# Designing an antibody for a charged patch on a Vagococcus transaldolase

A surface crowded with arginine, lysine, aspartate and glutamine poses a chemical problem. Its polar groups give up water on binding and need partners in return, while the carbon stems of its longer side chains offer room for nonpolar packing. Our target, a transaldolase family protein from Vagococcus, presents such a patch, mostly on helices, to an antibody Fv.

Target sequence (possibly a single domain): MASIKQSHPETSLLATAIYSAEQMYLAALAGCQYIAPYVNRMQVAGIDPYEEIHLARTFIDQKDLTAQIMGASFKNTRQIKKSYQAGAHVTTVAPDVLKQMSTQTIVEQAIAQFEKDSRSLS

Starting Fv: VH: EVQLVESGGGLVQPGGSLRLSCAASGFTISDYEMHWVRQAPGKGLEWVAYIDPGFGSTYYADSVKGRFTISADTSKNTAYLQMNSLRAEDTAVYYCARYNDYDDKDAFDYWGQGTLVTVSS VL: DIQMTQSPSSLSASVGDRVTITCRASQSINSYLAWYQQKPGKAPKLLIYSASSLQSGVPSRFSGSRSGTDFTLTISSLQPEDFATYYCQQAFSDPFTFGQGTKVEIK

Folding the sequences together gives this model.
């Protein structure tokens, strides 16, 4: 269900809960500055969010509209990467996805400690 | 040319640990997702885990969560799979594979030769 | 998780035959589908990506197609080197999943 919200009451409009390129076309034509496709929710629904983002970006660019596609509803970092590749301008990132981005350091620290403990026993 | 070489497999008792390595050449691992896929003897392919070294993110199959840890050392262009609390059902050939999502390919375009892990009393 | 159901599980065919293997996804995956060939004792090899695109160096007798959630790998004229097990794999969402495989045996 698409909706329009004012993200900065004085200056900009945000269209949220976007599930299709057509909804993004309409939001861009209505003058929304930010359009938020819900990437993971689209995938759960069997909709290819990257195809929809690409179509909307092409429309925005061809019509010289000022709307920016702001990817939202991410479950993992691949969705963020592929959204940018498809033509999203910016993204929002939930706290749990930020934690995924940092787990590499924790894993490296754990392995290093295990190796140190193994050497000290020998 | 692109190559992936796994090492570190062997025979281990249940409850034991092994660390697998996947040495990559011909490309930079931080530009791709590196995956582990395993195949039990006479069985099909089962996805295990991946790391995106560029973002530092990881994801695990439910069957290995809490027991396996994937990591990467970009200075050595190598991915690792630390396997702890090993069980008989973990017995498999372990492949590393490069996931290519450039130009809408979205496929494992290069695979290593595999390394055999046997978990047996 | 997205289930990938391959059929048949095995088949026997003669050199020169047209062979068709199917794979069905449990939900829409658009064209995020790859096909792999695996010969005994070897790693899998990418044949088809994006449902219908032929990987570089793969013979043109291999082709892929999609109809909704049904995907087909076709070998137009089976050759002796094509005996192998074939796997489909979805790349639409985590976790990536494989079909159970189709073993092709040459008579």
């Amino acid at each position: 269900m698409a909706s329009i919200k004012q993200s900065h009451p004085e200056t900009s409009l945000l269209a949220t809960a976007i599930y299709s390129a057509e909804q993004m076309y309409l939001a861009a034509l209505a003058g929304c500055q930010y359009i938020a496709p819900y990437v993971n929710r689209m995938q759960v629904a069997g909709i290819d969010p990257y195809e929809e983002i690409h179509l909307a970006r092409t429309f925005i660019d061809q019509k010289d509209l000022t709307a920016q596609i702001m990817g939202a509803s991410f479950k993992n970092t691949r969705q963020i990467k592929k959204s940018y590749q498809a033509g999203a301008h910016v993204t929002t990132v939930a706290p749990d996805v930020l934690k995924q981005m940092s787990t590499q350091t924790i894993v490296e620290q754990a392995i290093a400690q295990f190796e140190k403990d193994s050497r000290s026993l020998s | 040319e692109v190559q992936l070489v796994e090492s570190g497999g062997g025979l281990v008792q249940p409850g034991g640990s092994l660390r697998l390595s996947c040495a990559a050449s011909g490309f930079t691992i931080s530009d791709y997702e590196m995956h582990w896929v395993r195949q039990a003897p006479g069985k099909g392919l089962e996805w295990v885990a991946y790391i995106d070294p560029g973002f530092g993110s990881t994801y695990y199959a439910d069957s290995v969560k809490g027991r396996f840890t994937i990591s990467a050392d970009t200075s050595k262009n190598t991915a690792y799979l630390q396997m702890n609390s090993l069980r008989a059902e973990d017995t498999a050939v372990y492949y590393c594979a490069r996931y290519n999502d450039y130009d809408d390919k979205d496929a494992f375009d290069y695979w290593g030769q595999g390394t055999l892990v046997t978990v047996s009393s | 998780d997205i289930q990938m159901t391959q059929s048949p599980s095995s088949l026997s065919a003669s050199v020169g035959d047209r062979v068709t293997i199917t794979c069905r996804a449990s939900q829409s995956i658009n064209s995020y589908l790859a096909w792999y060939q695996q010969k005994p004792g070897k790693a899998p090899k990418l044949l088809i990506y994006s449902a219908s695109s032929l990987q570089s160096g793969v013979p043109s007798r291999f082709s892929g197609s999609r109809s909704g959630t049904d995907f087909t790998l076709t070998i137009s004229s089976l050759q002796p080197e094509d005996f192998a097990t074939y796997y489909c794999q979805q790349a639409f969402s985590d976790p990536f999943t494989f079909g159970q495989g189709t073993k092709v045996e040459i008579k």

H: and L: mark the antibody's heavy and light chains, and residues without a prefix belong to the target. Numbering runs sequentially along each chain. Every structure and effect described here comes from computer prediction, not measurement. Each variant is built on the current lead and compared with it.

## 1. What does L:Y32F do in CDR-L1?

Prediction: The modelled interface deteriorates. L:Tyr32 hydrogen bonds to Asp48 and packs against it. Phenylalanine keeps the ring but lacks the hydroxyl, so the starting design may depend on that bond, although the variant cannot be placed reliably enough to check. The starting design stays the lead.

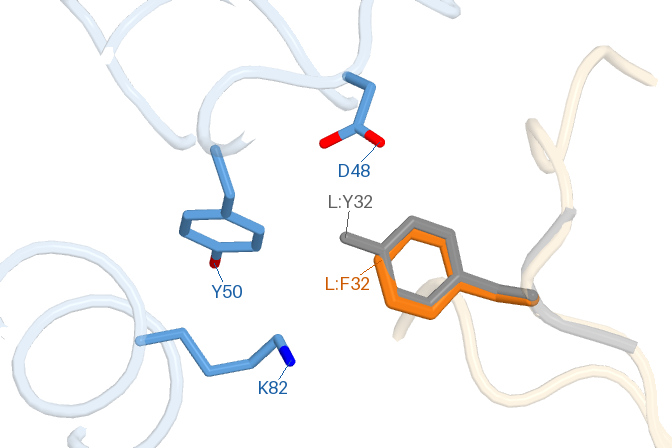
L:Y32F overlaid on the earlier pose near Asp48, Tyr50 and Lys82, with the old side chain gray, the new one orange and target residues blue. Here and below, any dashes link polar atoms that lie close in one sampled model; a bond that most other predictions lack is treated as absent in the text.

## 2. How does L:D94T fare in CDR-L3?

Prediction: Computed binding goes down. L:Asp94 forms a salt bridge with Arg78 and a hydrogen bond with Asn76. Threonine is polar but uncharged, which plausibly explains the loss, though no dependable pose emerges. The aspartate stays.

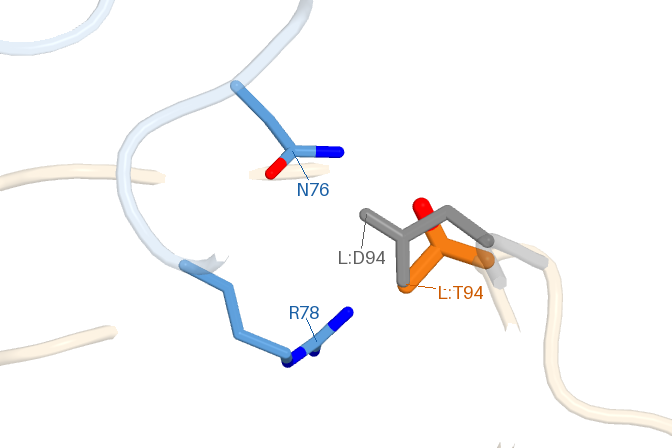
L:D94T overlaid on the earlier pose, with Asn76 and Arg78.

## 3. What happens with H:Y99F + H:D101Y in CDR-H3?

Prediction: The pair outperforms the starting design in silico and becomes the current lead. H:Tyr99 only grazes Arg78, and H:Asp101 forms a salt bridge with Lys81. After the edits, both rings pack against Arg78, whose flat guanidinium group suits aromatic partners.

The pose shifts: H:Glu33 and H:Asp52 also lose their bridges to Lys81, and H:Asp52 gains hydrogen bonds to Thr77. This comparison cannot divide the credit between the edits.

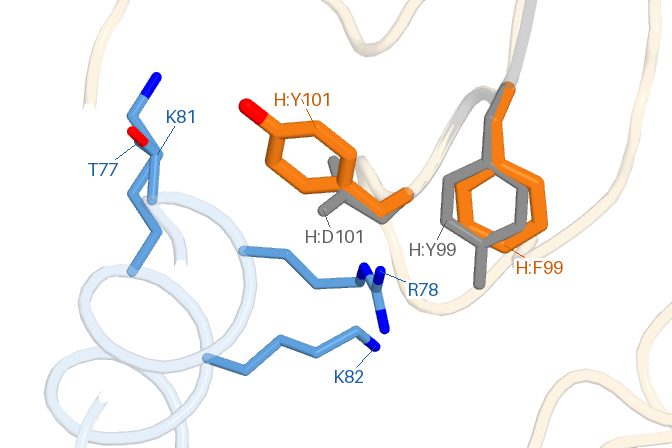
H:Y99F + H:D101Y near Arg78 and Lys81, with the old binder overlaid on the new pose.

## 4. What follows from the reversion H:Y101D?

Prediction: The modelled interface deteriorates sharply. The ring that packs on Arg78 is gone, and the binding geometry becomes uncertain. With H:Phe99 present, tyrosine is far preferable to aspartate here, so the lead keeps it.

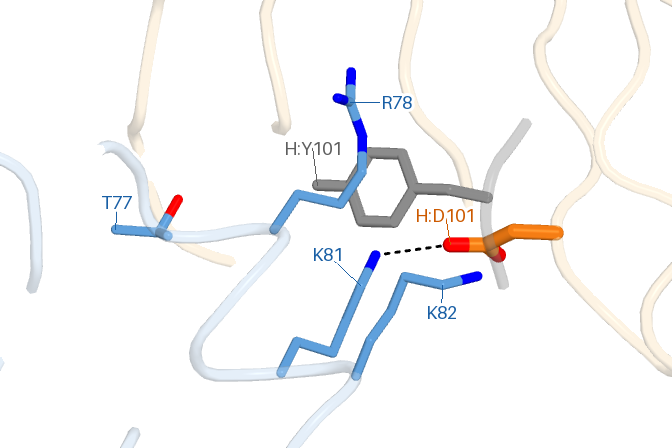
H:Y101D beside Thr77, Arg78, Lys81 and Lys82.

## 5. What is the effect of H:D104H in CDR-H3?

Prediction: Computed binding holds about level, and the edit is not kept. H:Asp104 forms a salt bridge with Lys82, whereas histidine finds no lasting partner. The pose shifts, adding contacts such as H:Tyr50 against Arg78 and losing others. Either the bridge contributes little or the rearrangement compensates.

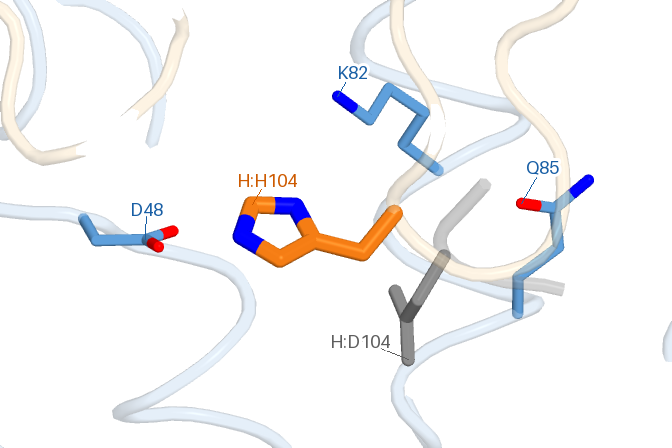
H:D104H with Asp48, Lys82 and Gln85.

## 6. How does L:Y32F behave in the current lead?

Prediction: This time the variant matches the lead in silico. L:Phe32 packs against the target's Tyr50, replacing tyrosine's hydrogen bond and packing with Asp48. The hydroxyl's value apparently depends on the rest of the interface. With nothing gained, L:Tyr32 remains.

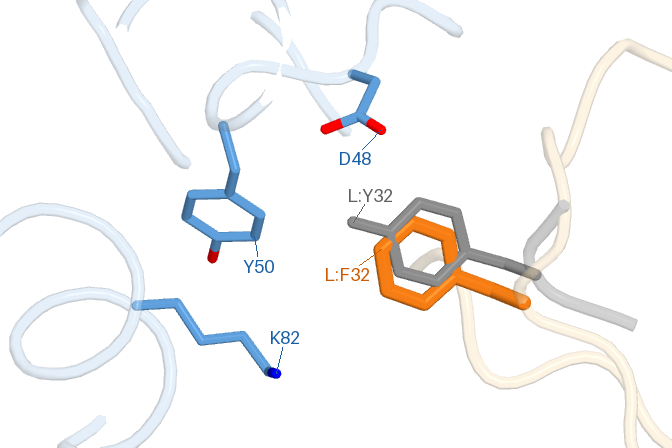
L:Y32F with Asp48, Tyr50 and Lys82.

## 7. What does H:Y101F change?

Prediction: The modelled interface is about as good as before. Phenylalanine preserves tyrosine's packing on Arg78 and also lies against Lys81. Set beside the aspartate result, this suggests that the ring matters more than its hydroxyl. The lead retains tyrosine.

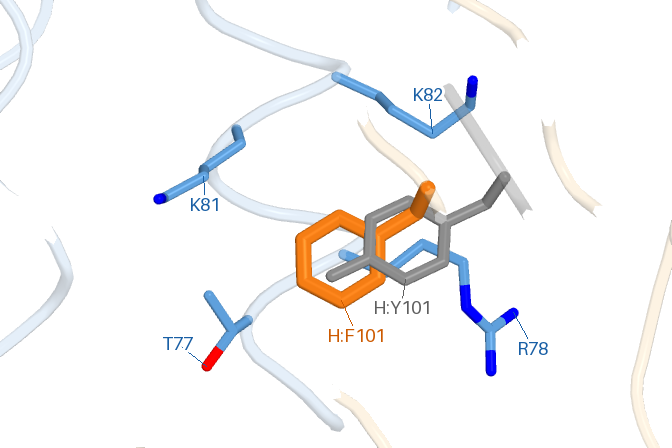
H:Y101F beside Thr77, Arg78, Lys81 and Lys82.

## 8. Where does H:Y101D + L:D94A take the design?

Prediction: Computed binding falls steeply, and neither edit is kept. Together they remove the H:Tyr101 ring from Arg78 and the carboxylate of L:Asp94, which now bridges to Lys75 and Arg78. No reliable pose results. H:Y101D alone is already very costly, so alanine's share is unknown.

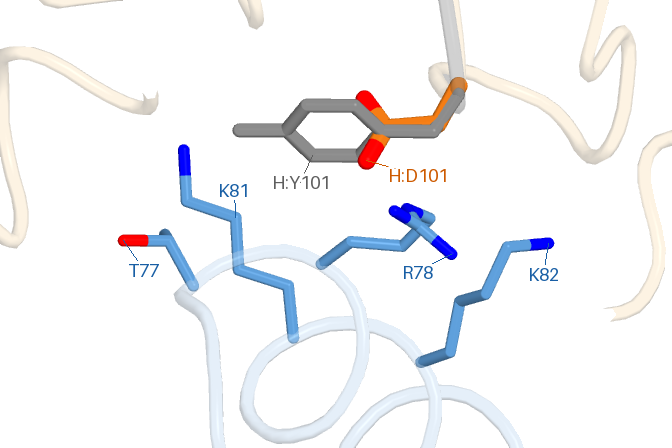
The H:Y101D edit of this pair overlaid on the earlier pose, near Arg78 and Lys81.

## 9. What comes of H:D52N + L:F92G?

Prediction: The variant underperforms badly in silico and is dropped. In CDR-H2, H:Asp52 hydrogen bonds to Thr77. In CDR-L3, L:Phe92 covers Gln43, Gly46, Ile47 and Asp48, and bonds to Gln43 through its backbone. Asparagine removes a charge, while glycine removes a side chain and loosens the loop. Either could be responsible, and the pose is too uncertain to say.

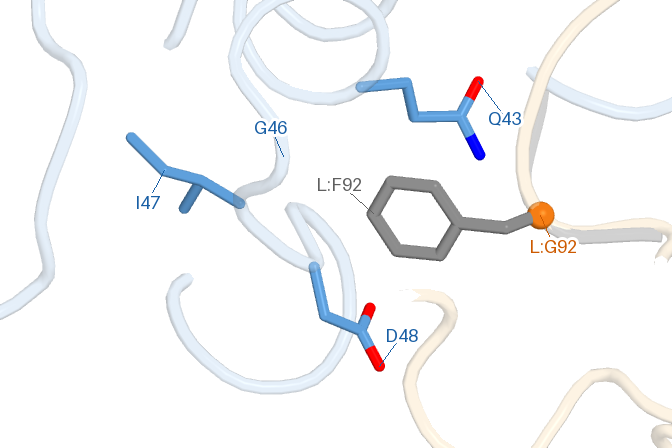
The L:F92G edit overlaid on the earlier pose, with Gln43, Gly46, Ile47 and Asp48.

## 10. What about H:Y101D + H:Y102I + L:F92S + L:F96M?

Prediction: The modelled interface deteriorates, so the lead stands. Four rings disappear: H:Tyr101 and L:Phe96 from Arg78, H:Tyr102 from its hydrogen bond with Lys81, and L:Phe92 from the stretch around Gly46. Without a trustworthy pose, contacts cannot explain why the loss is milder than with H:Y101D alone.

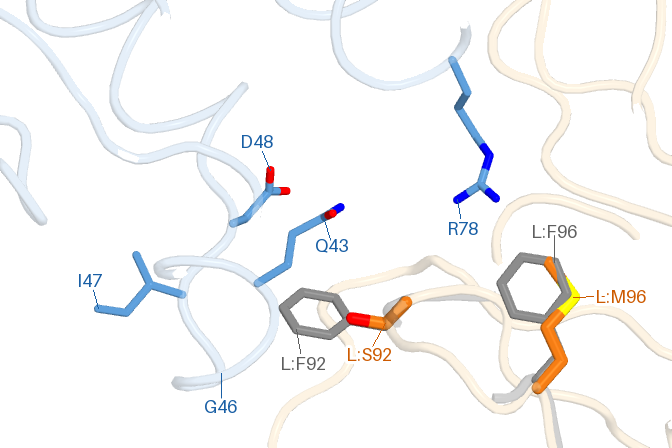
The L:F92S and L:F96M edits overlaid on the earlier pose, near Gln43, Asp48 and Arg78.

## 11. How does L:N30S play out in CDR-L1?

Prediction: Computed binding goes up, and this becomes the current lead. L:Asn30 hydrogen bonds to Asp48 and Glu51, while the smaller serine keeps only the bond and packing with Asp48. The pose shifts, restoring the H:Asp52 bridge to Lys81 and the packing of H:Tyr50 on Arg78. The benefit may come from how the whole Fv settles.

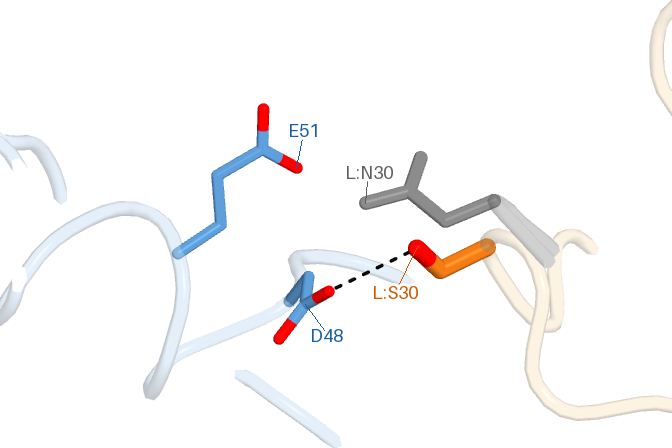
L:N30S with Asp48 and Glu51.

## 12. What does L:F96L do in CDR-L3?

Prediction: The modelled interface improves, and the edit is carried forward. L:Phe96 packs against Arg78, but leucine hardly reaches it. H:Phe99 gains packing on that arginine as H:Tyr50 loses it, and L:Gln27 gains a hydrogen bond to the Gln43 backbone. A smaller side chain may let neighbouring rings fit better around Arg78.

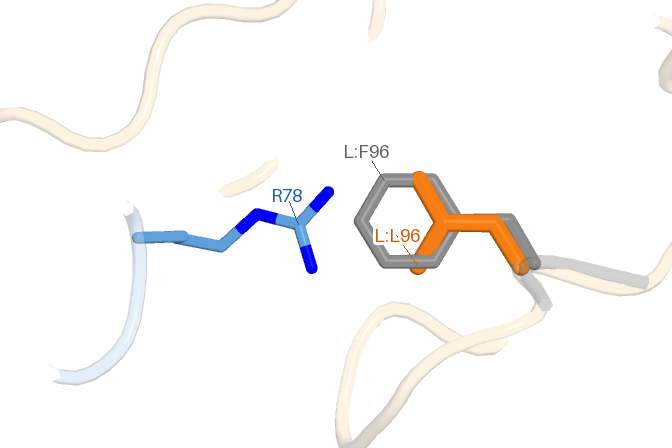
L:F96L near Arg78, with the old binder overlaid on the new pose.

## 13. How does H:F55Y + L:S28K + L:F92N + L:S93L compare?

Prediction: The combination outperforms the current lead in silico and replaces it. H:Tyr55 keeps phenylalanine's packing on Thr77, Lys81 and Met101, and L:Lys28 lies against Gly46 as serine did. L:Asn92 trades broad aromatic packing for additional hydrogen bonds to Gln43, a natural partner for an amide. L:Leu93 finds nonpolar contact with Val44, where serine only brushed Gln43.

As the pose shifts, H:Tyr101 gains packing on Arg78 and H:Tyr102 on Gln85, while L:Ser30 leaves Asp48. No single edit can claim the gain.

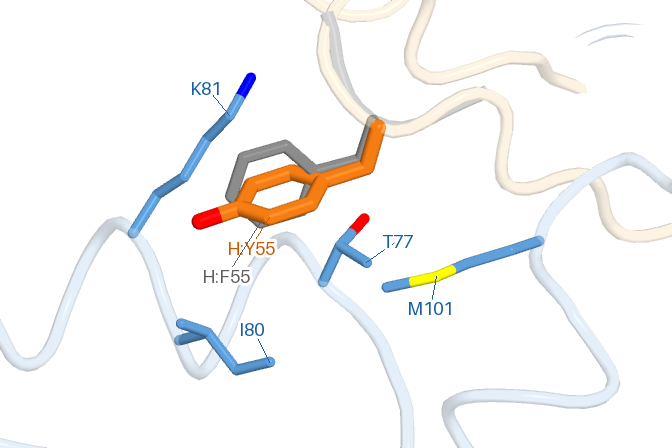
The H:F55Y edit with Thr77, Ile80, Lys81 and Met101.

## 14. What happens with L:K28P in CDR-L1?

Prediction: Computed binding drops heavily. Lysine rests against Gly46, whereas proline makes no stable target contact and the Fv adopts a different pose. Proline's constrained backbone may reshape the loop, so lysine stays.

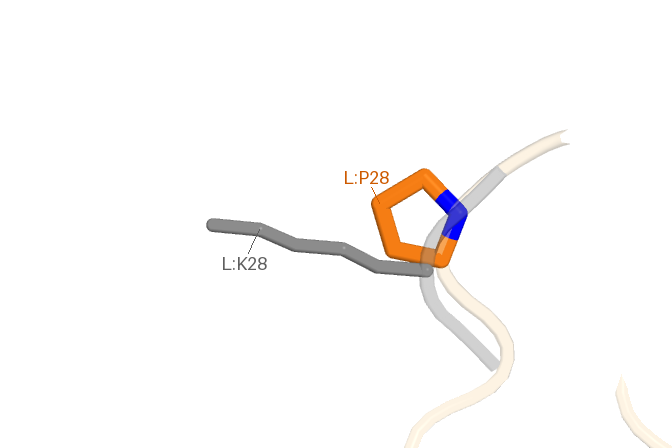
L:K28P with the old binder overlaid on the new pose and no target residue close enough to draw.

## 15. What is the effect of H:T58N in CDR-H2?

Prediction: The variant performs much like the lead in silico and is not adopted. H:Thr58 shares a backbone-to-backbone hydrogen bond with Gln100, which asparagine only skims. That peripheral bond seems to contribute little.

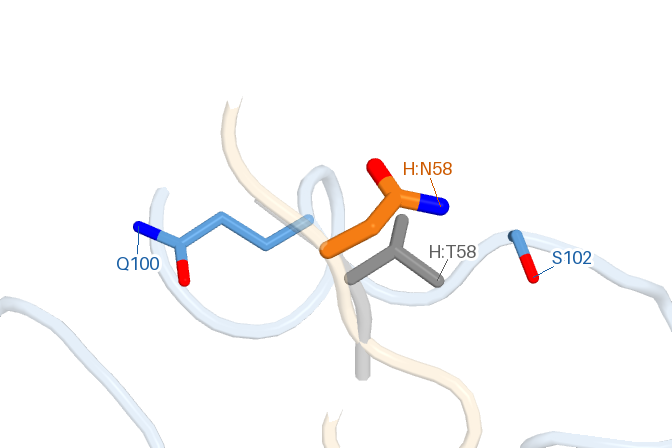
H:T58N with Gln100 and Ser102.

## 16. What does H:Y32M change in CDR-H1?

Prediction: Computed binding is essentially unchanged. H:Tyr32 has only marginal contact with Lys81, and methionine has no steady partner, so there is probably little at stake here. Tyrosine is retained.

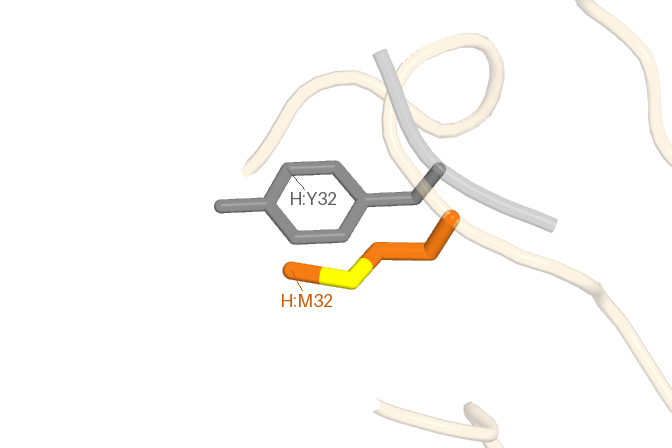
H:Y32M, with no target residue close enough to draw.

## 17. How does H:Y102D fare in CDR-H3?

Prediction: The modelled interface neither improves nor deteriorates appreciably. Tyrosine's packing on Gln85 gives way to a hydrogen bond from aspartate, and L:Leu93 adds contact with Gln43. Gln85 appears to accept either kind of partner. The lead is unchanged.

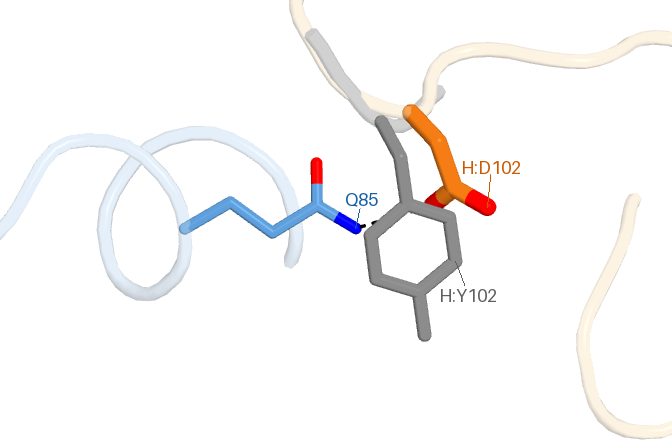
H:Y102D with Gln85.

## What this target wants from a binder

The best design is variant 13, carrying H:F55Y + H:Y99F + H:D101Y + L:S28K + L:N30S + L:F92N + L:S93L + L:F96L. Its computed binding is far better than the start's, and its predicted interface is moderately confident.

Final Fv: VH: EVQLVESGGGLVQPGGSLRLSCAASGFTISDYEMHWVRQAPGKGLEWVAYIDPGYGSTYYADSVKGRFTISADTSKNTAYLQMNSLRAEDTAVYYCARFNYYDDKDAFDYWGQGTLVTVSS VL: DIQMTQSPSSLSASVGDRVTITCRASQKISSYLAWYQQKPGKAPKLLIYSASSLQSGVPSRFSGSRSGTDFTLTISSLQPEDFATYYCQQANLDPLTFGQGTKVEIK

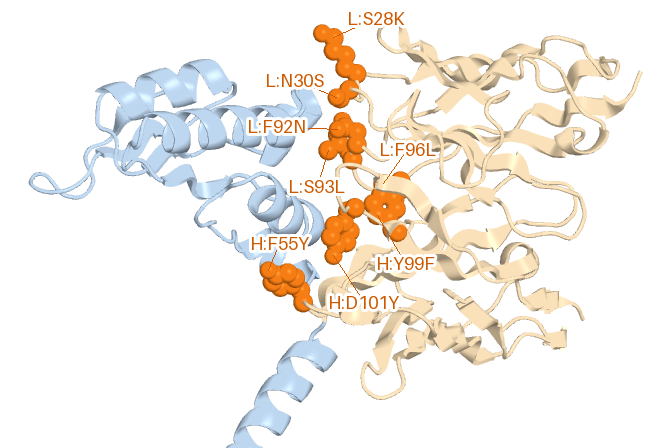
The final complex, with the target pale blue, the binder pale orange and side chains that differ from the start as orange spheres.

The predictions favor surrounding Arg78 with both rings and carboxylates: H:Phe99 and H:Tyr101 pack against it, while H:Glu33 and L:Asp94 pair with its charge. The clearest preference is for an aromatic side chain at H:101, with leucine preferred to phenylalanine at L:96. Nearby, H:Asp52 and H:Asp106 bridge to Lys81 and Lys82, and H:Tyr55 covers Thr77, Lys81 and Met101.

On the other flank, the models favor a small serine at L:30 and retain L:Tyr32 against Asp48. An amide at L:92 for Gln43 and a nonpolar L:93 for Val44 fit well, though they are supported only as part of a group. H:32, H:58, H:102 and H:104 each tolerate the substitution tried.

The predictions argue against aspartate at H:101, proline at L:28, losing the charge at L:94, and combining H:D52N with L:F92G.